# Mutating a minibinder against the bactofilin CcmA

The target is CcmA, a bactofilin-family protein from Fibrobacter.

Target sequence: MASKNEQEFTQVGRSVQVNGDIAGKTDLRIAGKVYGNVFIDGELILEKLAIIEGDVKCGTAILAGAIKGNVECNGKLILQDNAKIIGNVKAEQLVINEGAIFQGACDMNETPAGKKEKQSTTSIK

Starting binder: GPPVFSNPRTFEVDGRRVIVSEAERAVRISSPEGHPLMEARLNPEGRPIFILTNPKGESLPYKDNERFLNEAIDLAREKLDEVLAQ

The predicted pose of the binder on its target:
């Protein structure tokens, strides 16, 4: 019955306020408030009413709360219908549910299917 | 199989030309060069979603122009409604 996911799952609870950065090789669920940057390599889940004021880097993200700052995901970023982002976004795929508020620019990374090894042939003189 | 987009029509979004094409329950906005910018459709709960990707790794108009993005979303939503009403 015991799930290893629960033992290795990092959370910031509803009543918690972090004043500073969170960084690590982890998934992270945030229900409280973070005034600082969030730099992880796993999945970020930002719950409804949760707030991040700072920049975010993550593998993937599901956002139902608010972020004031720039967000960079290596993969898929999903804005739920109550999400609010004020800042720029970079991701491989951005899914915006109707109702989400996104105020900023976005820059979509090349998907894996479009990736190839780069070689310049224009350096010949 | 994957949806087939047809019936391309040209529109202007924030002073830039885009092409809107249609599928049975989805729409796609592309650049005049044919580069996909956005797809709109319903999620499993029946609510509109807007999907942005960049399969060619090109500089997209969204990068520095939030007005373009928001107007493109509005256009995509409008055209999705038209397709779904059929």

All structures here are computer models, and effects on binding are predicted from them, not measured.

## Asn54Tyr + Leu60Trp + Lys63Arg + Ile73Thr

Binder Asn54 and Leu60 pack against target Met108, with Asn54 also hydrogen-bonding to its backbone. Lys63 bonds to the target's Cys106 backbone and forms a salt bridge with its Asp107, while Ile73 grazes target Ile96. This variant is far less likely to bind, by the model, and has no reliable pose. Two large rings may crowd Met108.

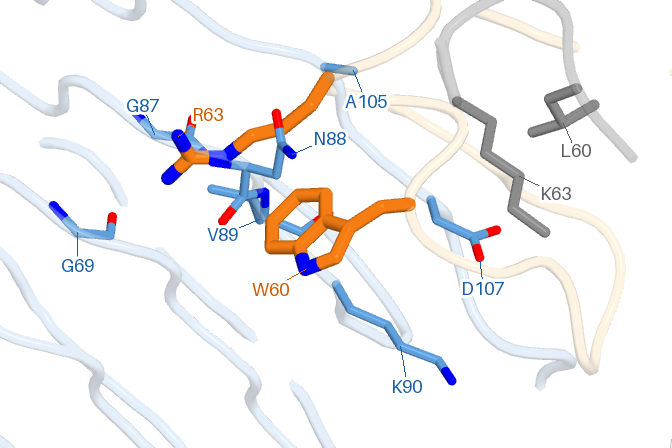
Leu60Trp and Lys63Arg, overlaid on the earlier pose near target Asn88, Ala105 and Asp107, with old side chains gray, new ones orange and target residues blue. Here and below, any dashes link polar atoms that lie close in one sampled model; the description keeps to bonds found in a majority of the models.

## Asp14Asn + Arg17Glu + Arg25Gly + Pro55Lys

Of these binder residues, only Pro55 reaches the target, brushing Glu110, Thr111 and Gly114. The modelled interaction gets weaker. None of the new residues makes steady contact, and packing against target Gln93 and Glu98 is lost elsewhere, suggesting an indirect effect.

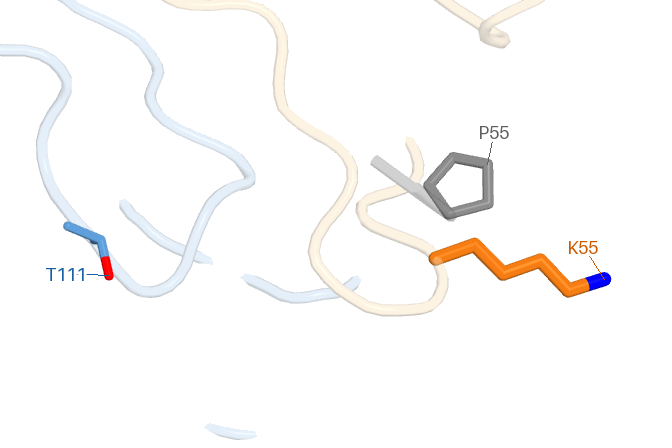
Pro55Lys beside target Thr111.

## Phe50Tyr + Leu60Pro

Binder Phe50 pairs backbones with target Ile96 and packs against Ile96 and Glu98; Leu60 rests on target Met108. The calculation strongly disfavors the variant, which finds no dependable placement. Proline may distort its loop, though either mutation could be responsible.

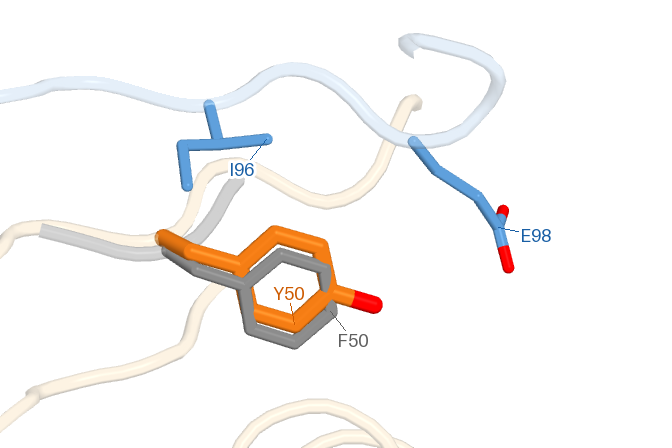
Phe50Tyr, overlaid on the earlier pose, with target Ile96 and Glu98.

## Arg41Gln + Pro48Lys + Phe50Tyr + Asp64Leu

Binder Arg41 has no steady contact, and Asp64 skims target Ala105. Pro48 and Phe50 bond to the backbones of target Glu98 and Ile96, respectively, and both pack against Glu98. The variant is predicted to improve binding and becomes the best design so far.

Tyr50 keeps the ring contacts and adds a hydrogen bond to target Glu98, while Lys48 retains only the backbone bond. The pose shifts: Leu64 now pairs with and packs against target Cys106, as binder residues 60, 62 and 63 lose packing. The new hydroxyl and the nonpolar leucine plausibly help, though neither is tested alone. Tyrosine's acceptance here points to Leu60Pro as the earlier problem.

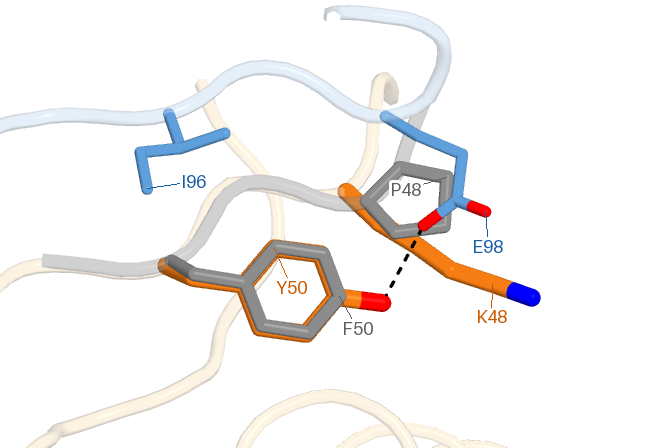
Phe50Tyr and Pro48Lys with target Ile96 and Glu98.

## Pro2Gln + Glu66His

Binder Pro2 makes no lasting contact, whereas Glu66, in the helix, packs against target Gln103 and Gly104. The variant is less likely to bind, by the model. His66 keeps that packing and gains a backbone bond to target Gly104, so the contacts do not explain the decline.

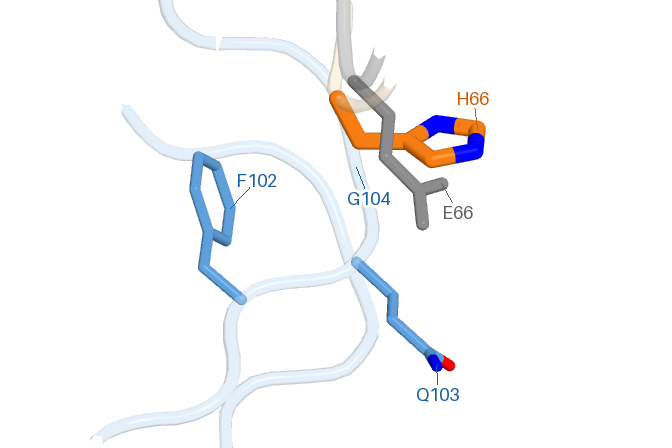
Glu66His with target Phe102, Gln103 and Gly104.

## Lys56Asn + Glu66Tyr

Binder Lys56 has no steady partner, and Glu66 lies against target Gln103 and Gly104. Here the modelled interaction gets much weaker. Tyr66 makes the same contacts as histidine did. A ring may suit this spot less well than flexible, charged glutamate, but both variants carry a second mutation.

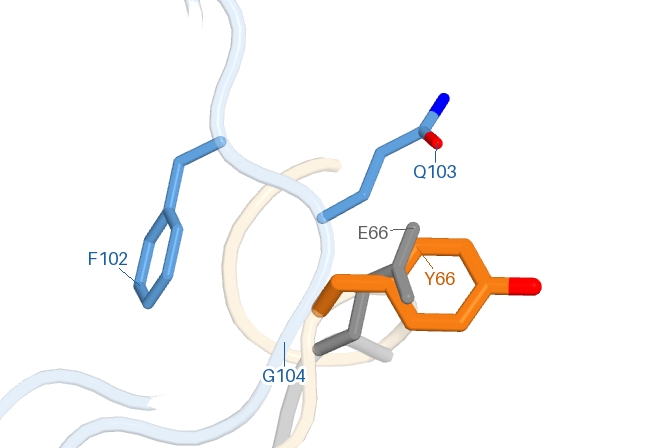
Glu66Tyr with target Phe102, Gln103 and Gly104.

## Arg28Tyr + Lys63Trp

Binder Arg28 has no regular contact, and Lys63 now only grazes target Ala105, Cys106 and Asp107. The pair is disfavored by the calculation. Trp63 merely brushes target Cys106, and losing a positive charge near the acidic Asp107 may be the cost.

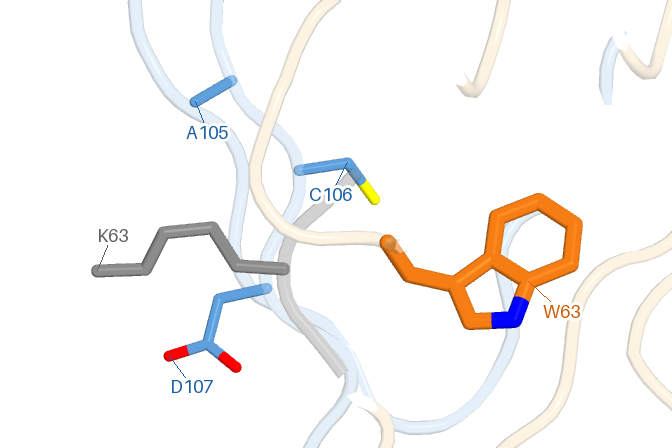
Lys63Trp with target Ala105, Cys106 and Asp107.

## Asn54Trp + Lys56Glu

Binder Asn54 packs against target Met108 and hydrogen-bonds to its backbone; Lys56 has no steady contact. These mutations are predicted to impair binding severely, and no reliable pose emerges. Like tyrosine earlier, tryptophan may be too bulky to replace the small amide.

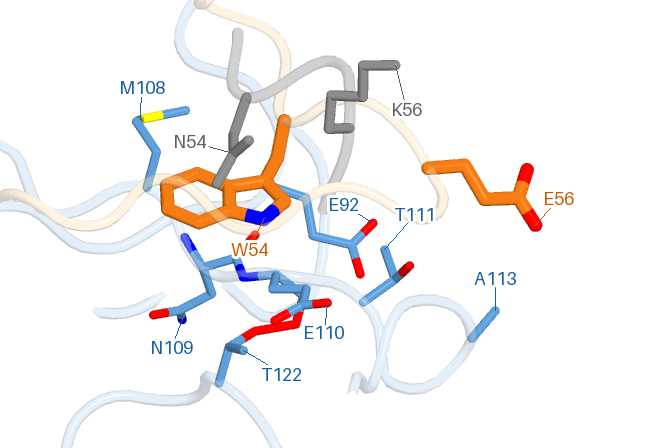
Asn54Trp and Lys56Glu near target Glu92 and Met108 through Thr111.

## Pro44Glu + Glu45Arg

Neither of these binder loop residues touches the target consistently. The modelled interaction gets stronger, making this the best design so far. The new side chains also lack steady contacts, so the gain has no direct explanation; a change in loop shape is one possibility.

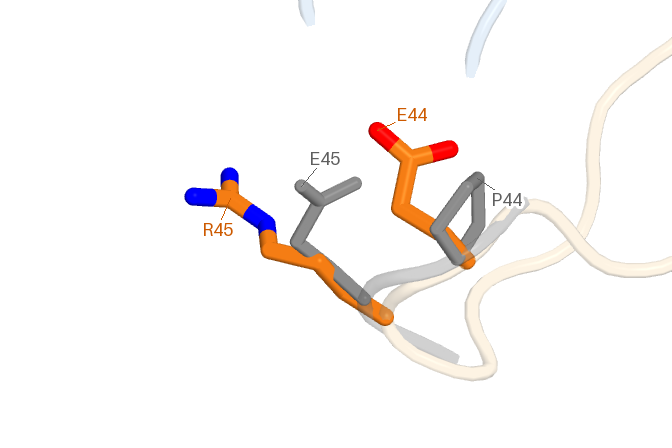
Pro44Glu and Glu45Arg, with no target residue close enough to draw.

## Tyr50Glu + Leu60Ala

Binder Tyr50 packs against and hydrogen-bonds to both Ile96 and Glu98 of the target, while Leu60 grazes target Asn109. By the model, the variant is much less likely to bind, and its placement is uncertain. Glutamate removes the ring and probably repels target Glu98.

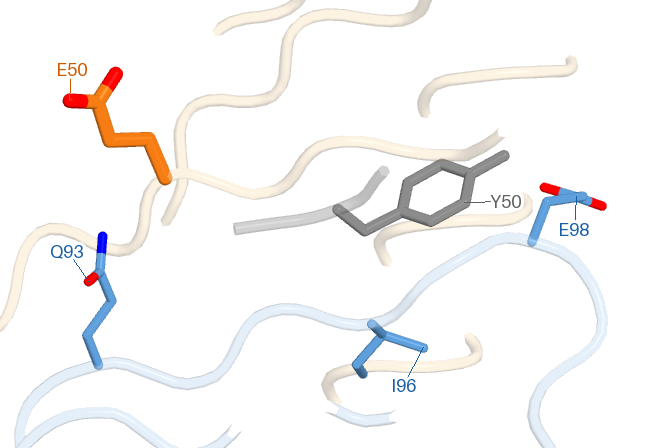
Tyr50Glu, overlaid on the earlier pose, with target Gln93, Ile96 and Glu98.

## Tyr50Trp + Glu66Tyr

Binder Tyr50 covers target Ile96 and Glu98, and Glu66 meets target Gln103 and Gly104. The calculation heavily disfavors this combination. Both new rings pack as their predecessors did, but the pose shifts, and target Glu98 loses its hydrogen bond from position 50 and its salt bridge with binder Arg77. Those losses may matter, although Glu66Tyr has already accompanied one large decline.

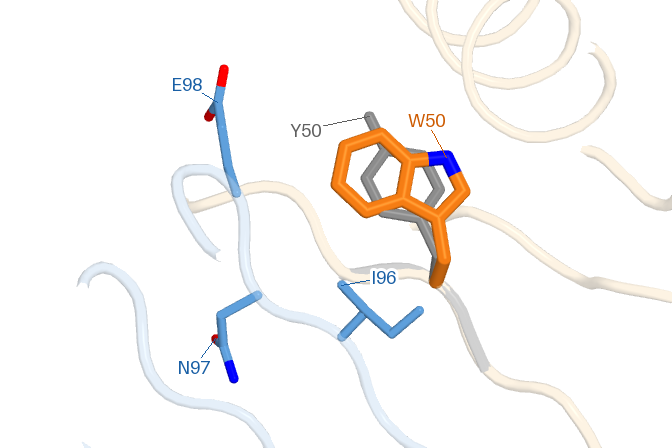
Tyr50Trp with target Ile96, Asn97 and Glu98.

## Pro61Ile + Leu69Gln

Binder Pro61 brushes target Asn109, and Leu69 packs against target Phe102 and Ala105. Predicted binding is greatly impaired. Gln69 still meets Phe102 and hydrogen-bonds to the target backbone at Gly104 and Cys106, but binder Leu52 and Leu64 lose their packing on target Met108 and Cys106. A polar amide seems to disrupt this nonpolar cluster.

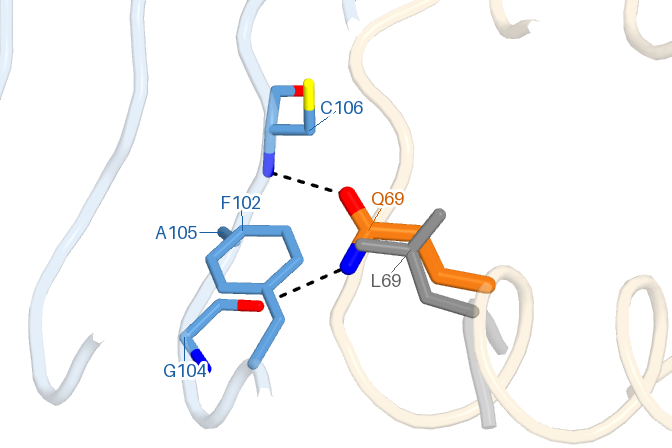
Leu69Gln with target Phe102, Gly104, Ala105 and Cys106.

## Leu60Met + Pro61Asp

Both binder residues lightly touch target Asn109. The modelled interaction weakens. Neither replacement holds a contact, although binder Asn54 gains packing on Asn109. Proline's rigidity may help shape this loop.

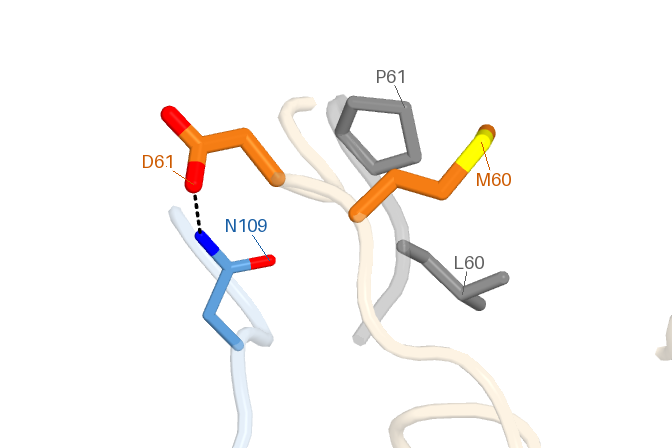
Pro61Asp and Leu60Met beside target Asn109.

## Tyr50Met + Arg77Ala

Binder Tyr50 and Arg77 both pack against target Glu98, adding a hydrogen bond and a salt bridge, respectively. The variant is strongly disfavored by the calculation. Met50 keeps only the backbone bond to target Ile96, and Ala77 makes no steady contact. Depriving Glu98 of both partners is the likely cause.

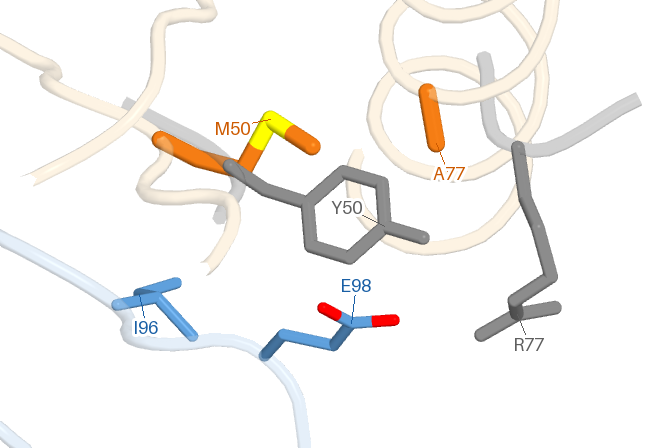
Tyr50Met and Arg77Ala with target Ile96 and Glu98.

## Ile51Phe + Leu52Ile + Lys63Phe + Glu66Asp

Binder Ile51 packs against target Gln93 and Val95, while Leu52 pairs with target Leu94 and packs against it and Met108. Lys63 grazes target Cys106 and Asp107, and Glu66 meets target Gln103 and Gly104. Binding becomes far less likely, by the model, with no trustworthy pose. Reshaping neighboring side chains on the paired strand may spoil the fit, but blame cannot be assigned among four mutations.

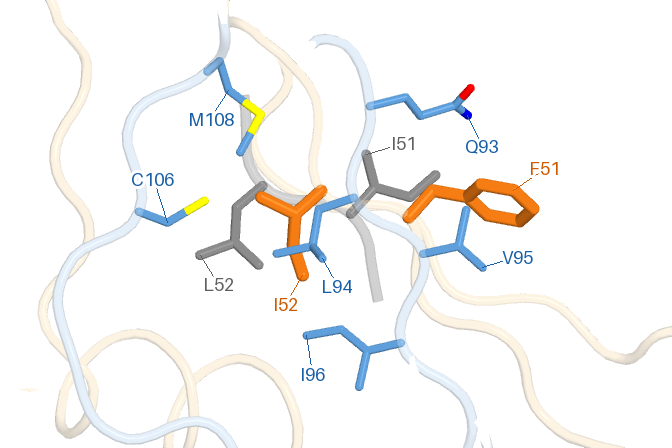
Leu52Ile and Ile51Phe with target Gln93 through Ile96, Cys106 and Met108.

## Ser6Glu + Lys63Arg

Binder Ser6 has no steady contact, and Lys63 only skims target Cys106 and Asp107. The calculation favors this variant, and it is kept. Arg63 packs against target Ala105 and Asp107 and forms a salt bridge with the latter, while binder Asn54 gains packing on target Asn109. Since Glu6 makes no steady contact, arginine's longer reach is the likelier explanation. Its failure in the first variant may reflect the accompanying mutations or the earlier pose.

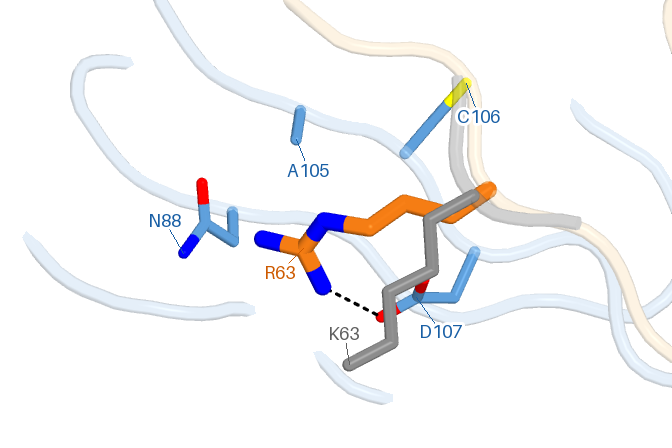
Lys63Arg with target Asn88, Ala105, Cys106 and Asp107.

## What the predictions favor against CcmA

That last variant is the best overall, with a confidently modelled interface and far stronger predicted binding than the start. It carries Ser6Glu + Arg41Gln + Pro44Glu + Glu45Arg + Pro48Lys + Phe50Tyr + Lys63Arg + Asp64Leu.

Final binder: GPPVFENPRTFEVDGRRVIVSEAERAVRISSPEGHPLMEAQLNERGRKIYILTNPKGESLPYRLNERFLNEAIDLAREKLDEVLAQ

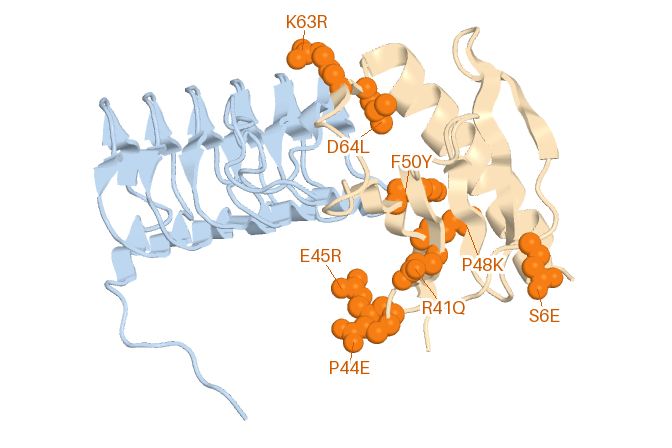
The final complex, with the target pale blue, the binder pale orange and side chains that differ from the start as orange spheres.

The predictions favor backbone pairing along two target strands: binder residues 48, 50 and 52 meet target Glu98, Ile96 and Leu94, while binder residues 62 and 64 meet target Met108 and Cys106. Nonpolar side chains accompany this pairing, with binder Ile49 and Ile51 on target Val95, and leucines 52, 64 and 69 on target Met108, Cys106 and Phe102.

The target's acids appear to want complementary partners: binder Tyr50 and Arg77 for Glu98, Arg63 for Asp107, and Arg47, never varied here, for Asp81. The models also favor keeping a small amide at binder position 54 and glutamate at 66.

Although every mutation was tested in combination, the predictions argue against rings at binder positions 54, 63 and 66, replacing Leu60 or Pro61, an acid at 50 and a polar side chain at 69.